Interviewer: The starting design is a 66-residue minibinder: SETLEFEGENADDLQEFVERLRELVRKLAGDEELLEYAAAVGAYILSQYGLSAEEIERIINAVLNQ

Its target is ADP-ribose pyrophosphatase from a Bacillota bacterium: MELRETLIGSEYFFHGMINMRLDQVRTPNGSIAQRVVAEHPGAAAIVTVNQDGRLVLVRQYRHPIGRELLEIPAGKLDGGEPPEQCAVRELSEETGLQPIELLELGKIVTAPGFCNEGITLFFARGVPQQGAKASQDADEFIEIELLEVEQAFSAITQGQIIDAKTICGLMMARAKGLL

Co-folded model of the target and the binder:
Amino acid sequence: MELRETLIGSEYFFHGMINMRLDQVRTPNGSIAQRVVAEHPGAAAIVTVNQDGRLVLVRQYRHPIGRELLEIPAGKLDGGEPPEQCAVRELSEETGLQPIELLELGKIVTAPGFCNEGITLFFARGVPQQGAKASQDADEFIEIELLEVEQAFSAITQGQIIDAKTICGLMMARAKGLL
Amino acid sequence: SETLEFEGENADDLQEFVERLRELVRKLAGDEELLEYAAAVGAYILSQYGLSAEEIERIINAVLNQ
């Protein structure tokens, strides 16, 4: 039995950072069903080691969680931007680094029951960017935190790193022998 | 139904979003499963504007009880 559902049509209820739509689909048995979807532009995230061999993470307050989280640099794709371009841009904006080696690790989906967000994960060796950027965006408050590889994996098992894309990126990079 | 008002940088976007979410919830009236997904999608979008879990819950409850 094929599992694919066929899109009949979509009705948009909101356009913003994330779009909201109601899809009509035909299921494999011929029935009509509706699906409420959060339509996400996609994102890229990047596991980065600096020249000293330490992981470059960012710490920021995540209001919905109610605490600071430790994360790999990441951001949403800008209008059709390729994921690798997004990863390089976000690395520069958040840490002042540029990659001298960039490898794609894979892609994850974050909430496939209602959102089409995909995050493309990268690995890079980062060096200071020539003509370093002056500052972060006015409403972004991010601190750089450098961890030894062992410290990061201990932080995962101790519950200090709980961000899913960060755990996935670190684990994928290790599985590929890059960490 | 409860009138929700927002302040700050994103106030207009949040006001429009809540109005559109109310429209979707009215369209889905009587379908509890789809209303749960509308609530989930609504909460997800609100979190992207940096609202707290408590604020999001208040908004979603107000929309669902219109």
């Amino acid at each position: 039995m094929e599992l694919r559902e066929t899109l009949i049509g979509s009705e948009y209820f909101f356009h913003g950072m994330i779009n909201m739509r109601l899809d009509q689909v035909r299921t494999p048995n011929g029935s009509i069903a509706q699906r409420v979807v959060a339509e996400h532009p996609g994102a890229a995230a990047i596991v980065t080691v600096n020249q000293d061999g330490r992981l470059v993470l960012v710490r920021q307050y995540r209001h919905p969680i109610g605490r600071e989280l430790l994360e790999i640099p990441a951001g949403k794709l800008d209008g059709g931007e390729p994921p690798e371009q997004c990863a390089v841009r976000e690395l520069s904006e958040e840490t002042g680094l540029q990659p001298i080696e960039l490898l794609e690790l894979g892609k994850i989906v974050t909430a496939p029951g209602f959102c089409n967000e995909g995050i493309t994960l990268f690995f890079a060796r980062g060096v200071p960017q020539q003509g370093a950027k002056a500052s972060q965006d006015a409403d972004e408050f991010i601190e750089i935190e450098l961890l030894e590889v062992e410290q990061a994996f201990s932080a995962i098992t101790q519950g200090q790193i709980i961000d899913a894309k960060t755990i996935c990126g670190l684990m994928m990079a290790r599985a590929k022998g890059l960490l | 139904s409860e009138t929700l008002e927002f302040e700050g940088e994103n106030a207009d976007d949040l006001q429009e979003f809540v109005e559109r979410l109310r429209e979707l919830v009215r369209k889905l009236a009587g379908d509890e499963e789809l209303l749960e997904y509308a609530a989930a999608v609504g909460a997800y979008i609100l979190s992207q504007y940096g609202l707290s879990a408590e604020e999001i819950e208040r908004i979603i409850n107000a929309v669902l009880n219109q």

How does it sit?

Designer: Two helices lie across the target's strands and neighbouring loops. Helix 1 covers target F13, F14, M20 and L22, while helix 2 reaches target I18, V36, K76 and F114. All structures and binding effects here are computed, not measured.

Interviewer: What does L4F/Q48E do?

Designer: Computed binding goes up sharply, making this the baseline. On helix 2, glutamate turns a hydrogen bond with target K76 into a salt bridge. Loop position 4 makes no steady contact either way, so the charge pair is the likelier cause, though neither change is isolated.

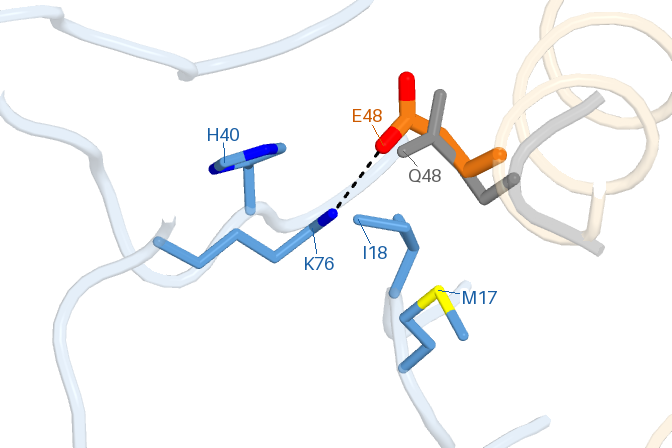
Q48E, with the old side chain gray, the new one orange, and target M17, I18, H40 and K76 blue. In every panel, a dashed line is a polar contact in that particular model; the discussion ignores those that don't recur across predictions.

Interviewer: And L28F/L51K?

Designer: It is much less likely to bind, by the model. Binder L28 rests against target L22, and loop residue L51 grazes target H63 and P64. The variant has no reliable placement, leaving the cause unclear.

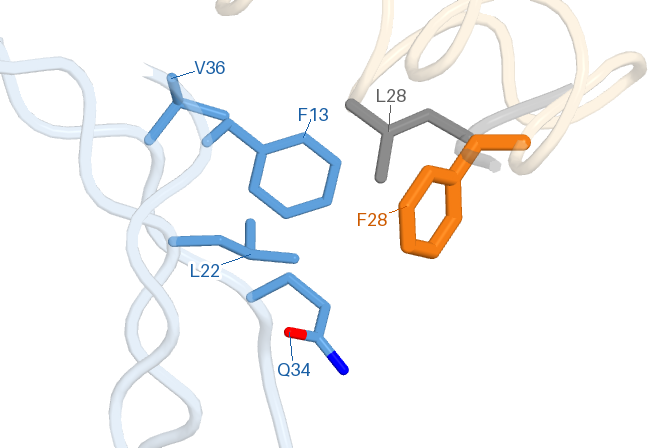
L28F beside target F13, L22, Q34 and V36.

Interviewer: What about K27V?

Designer: Predicted binding is greatly reduced, with no dependable pose. On helix 1, lysine pairs with target E11 and lies against F13 and L22. Short, uncharged valine cannot supply that salt bridge.

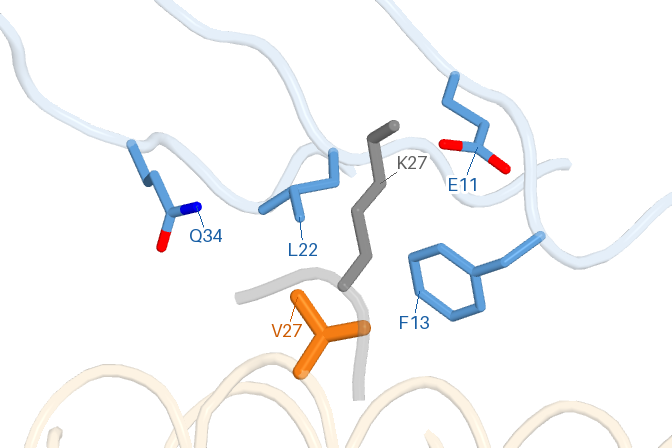
K27V near target E11, F13 and L22.

Interviewer: How does L28I/V41I fare?

Designer: It is computed to be strongly unfavorable. Position 28 still touches target L22, but position 41, on helix 2, loses target V36 and V37, and the binder shifts. Extra bulk at 41 may be responsible.

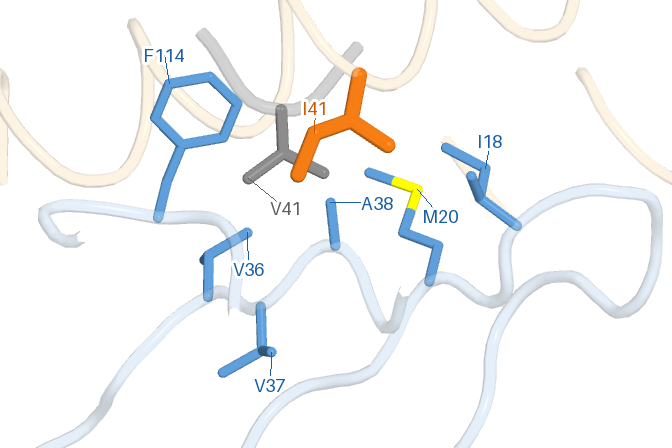
V41I among target M20, V36, A38 and F114.

Interviewer: And Y49M?

Designer: Computed binding goes down steeply. The helix 2 tyrosine touches target F14 and M17 and hydrogen-bonds to the M17 backbone. Methionine keeps only F14, suggesting that the ring and hydroxyl secure this target loop.

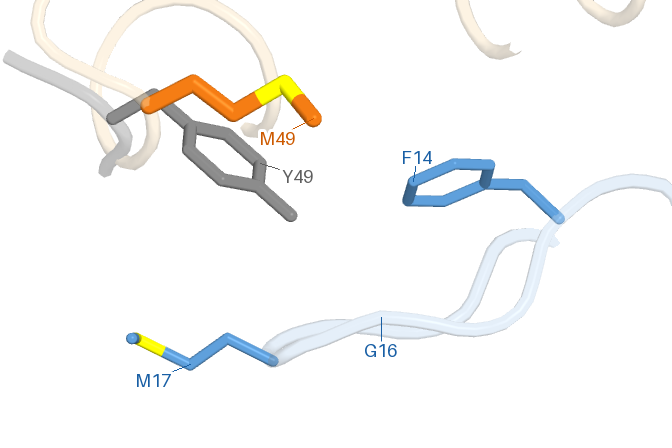
Y49M beside target F14, G16 and M17.

Interviewer: What happens with F17A/I45T?

Designer: The pair is predicted to be highly deleterious, and its placement is uncertain. Binder F17 and I45 meet target M20 from separate helices, also covering F14 and I18 respectively. Shrinking both probably hollows out the hydrophobic centre.

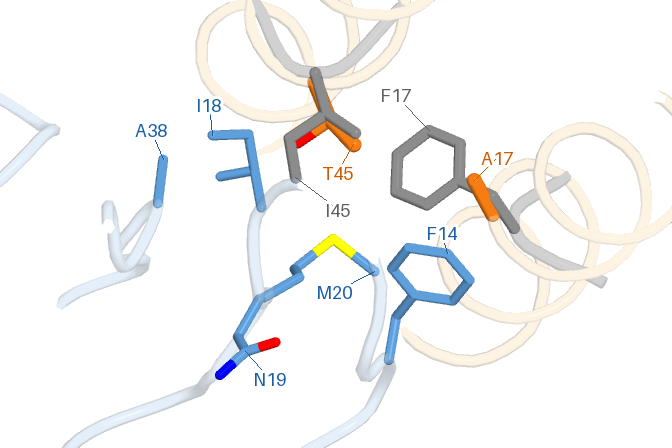
F17A/I45T laid onto the baseline pose, near target F14, I18 and M20.

Interviewer: And D13V/L24F, on helix 1?

Designer: Predicted binding is reduced. Valine settles against target F14 and phenylalanine adds target V36, but binder E16, E23 and K27 each lose a contact. The larger ring may displace its neighbours.

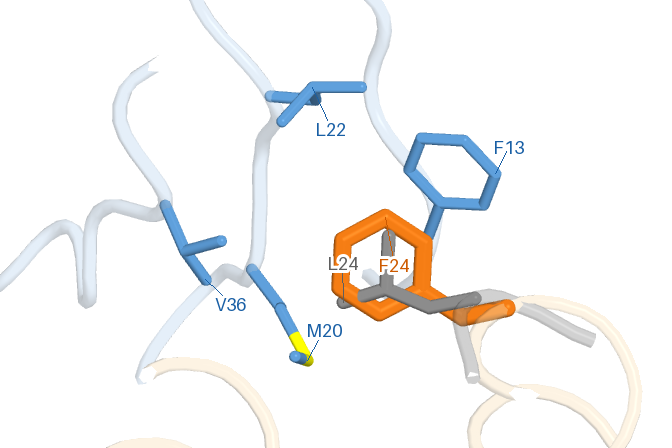
L24F among target F13, M20, L22 and V36.

Interviewer: What does N10Y do?

Designer: It is predicted to be beneficial and joins the baseline. The loop asparagine only brushes target M17, whereas tyrosine lies against it, plausibly because an aromatic face suits methionine's sulfur-containing side chain.

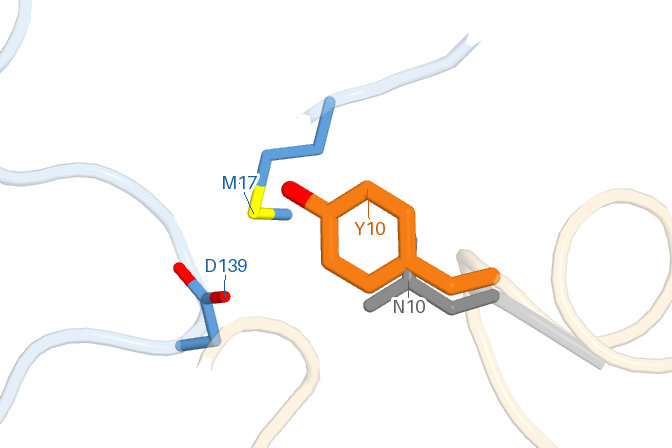
N10Y near target M17 and D139.

Interviewer: How about Y49L/S52L?

Designer: Computed binding goes down a long way. Leucine 49 keeps target F14 but gives up M17, and binder Y10 loses M17 too. Loop position 52 still touches target H63, but the backbone hydrogen bond passes to binder A53. The resemblance to Y49M points toward the missing tyrosine.

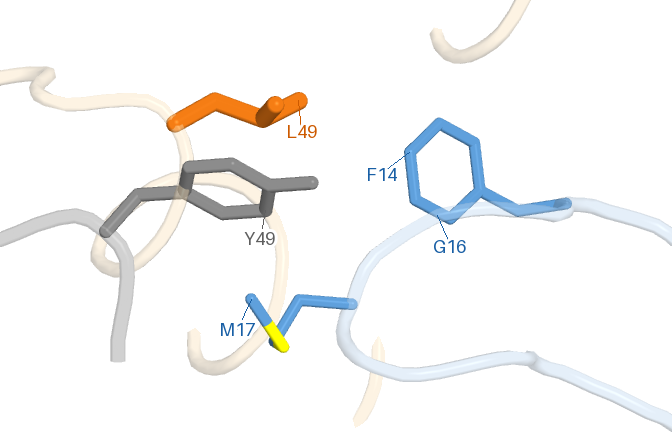
Y49L beside target F14, G16 and M17.

Interviewer: And K27Y?

Designer: It is computed to be unfavorable. Tyrosine preserves contact with target F13 and L22 but forfeits the E11 salt bridge. That retained packing may explain why the setback is milder than with valine.

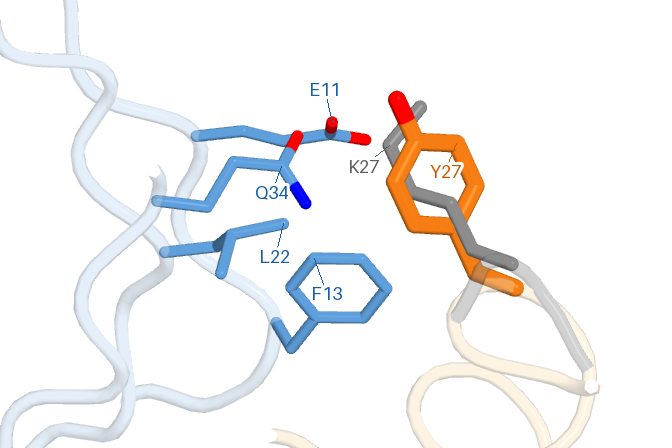
K27Y near target E11, F13 and L22.

Interviewer: What about E48L/G50T?

Designer: The model makes it far less likely to bind. Leucine touches target M17 and I18 but cannot pair with K76, and loop position 50 loses its faint contact with target H63. Binder Y10 also leaves M17. The lost charge is a plausible cause, though replacing glycine could strain the loop.

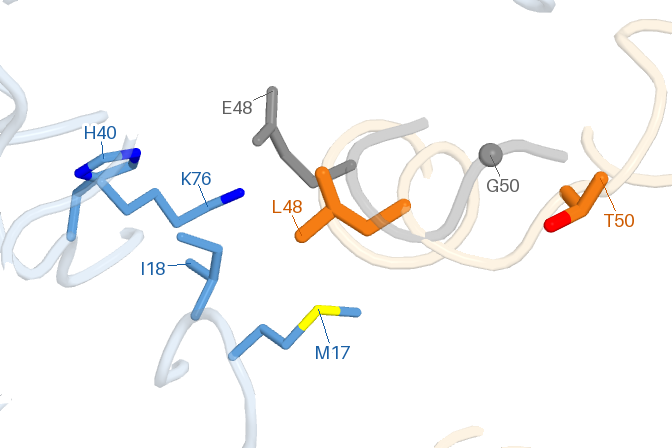
E48L/G50T with target M17, I18, H40 and K76.

Interviewer: And L24V?

Designer: Predicted binding is sharply reduced. Valine keeps target F13 and M20 but falls short of L22, and binder R20 loses its hydrogen bond to the F13 backbone. Leucine seems to have the reach this patch needs.

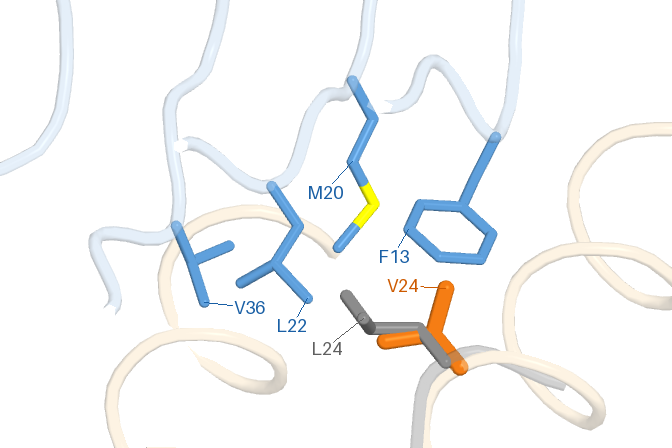
L24V among target F13, M20, L22 and V36.

Interviewer: How does F17S/A40Y fare?

Designer: It is predicted to be severely deleterious, with no trustworthy pose. Serine removes the ring covering target F14 and M20, while tyrosine adds bulk where alanine skims target F114. Either could be responsible.

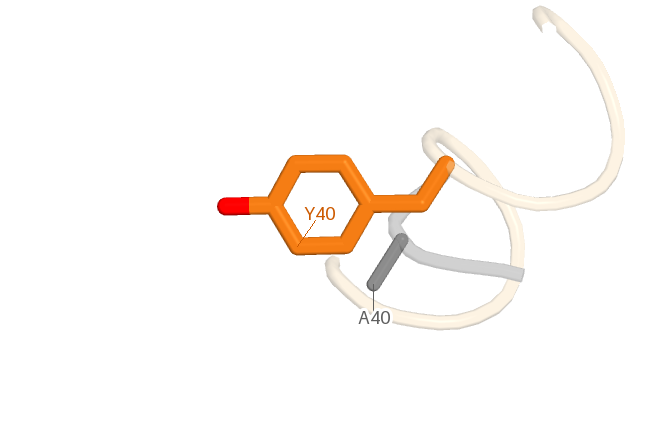
A40Y, with no target residue close enough to draw.

Interviewer: What happens with K27R/V41A?

Designer: Predicted binding is improved, and both changes enter the baseline. Arginine keeps the bridge to target E11 while leaving F13 and L22. Alanine touches only target F114, but binder Y37 gains target G113, and binder Y44 hydrogen-bonds to target E117. A smaller residue may let helix 2 settle differently, though neither change can take sole credit.

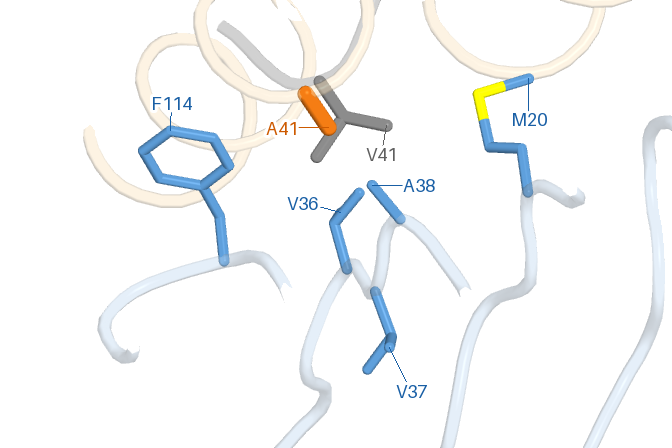
V41A among target M20, V36, A38 and F114.

Interviewer: And E16I?

Designer: Predicted binding is essentially unchanged, so the baseline keeps E16. Both side chains touch target F14 from helix 1, while binder D13 loses that contact in the variant. Extra hydrophobicity here brings no evident gain.

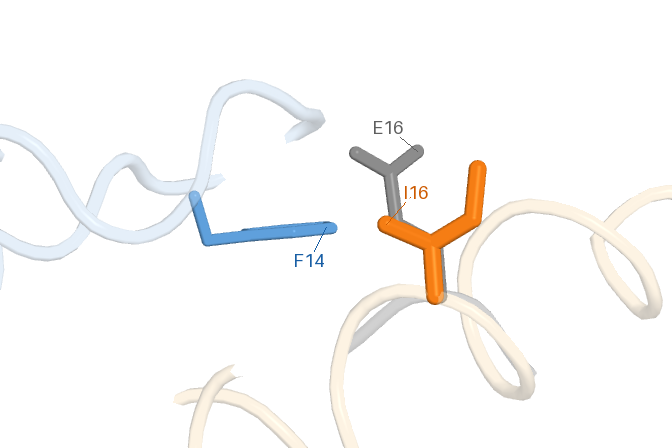
E16I beside target F14.

Interviewer: Which design comes out best overall?

Designer: The one carrying L4F/N10Y/K27R/V41A/Q48E, with predicted binding far above the start and a confidently modelled interface: SETFEFEGEYADDLQEFVERLRELVRRLAGDEELLEYAAAAGAYILSEYGLSAEEIERIINAVLNQ

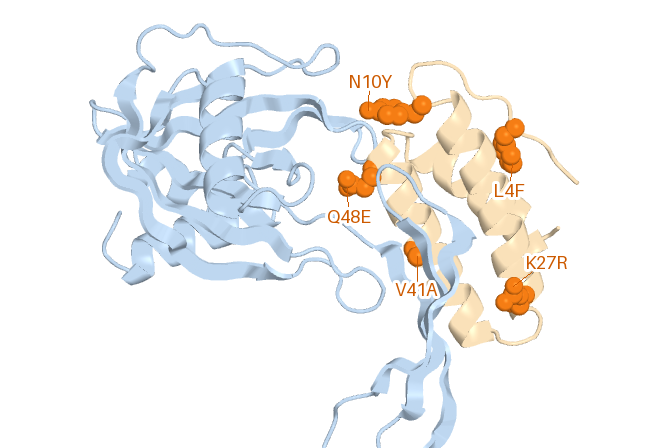
The final complex, with the target pale blue, the binder pale orange and the changed side chains as orange spheres.

Interviewer: What does this target want from a binder?

Designer: The predictions favor a hydrophobic centre, with binder F17, L24 and I45 covering target F13, F14, I18, M20 and L22. Around it, they favor a positive residue at 27 for target E11, glutamate at 48 for target K76, and tyrosines at 10 and 49 for target M17. Alanine suits 41, at least alongside R27, with binder Y44 reaching target F114 and E117. They disfavor removing either salt bridge, replacing Y49 or resizing L24. On the less certain evidence of paired changes, they also disfavor shrinking F17 and I45 or enlarging position 41.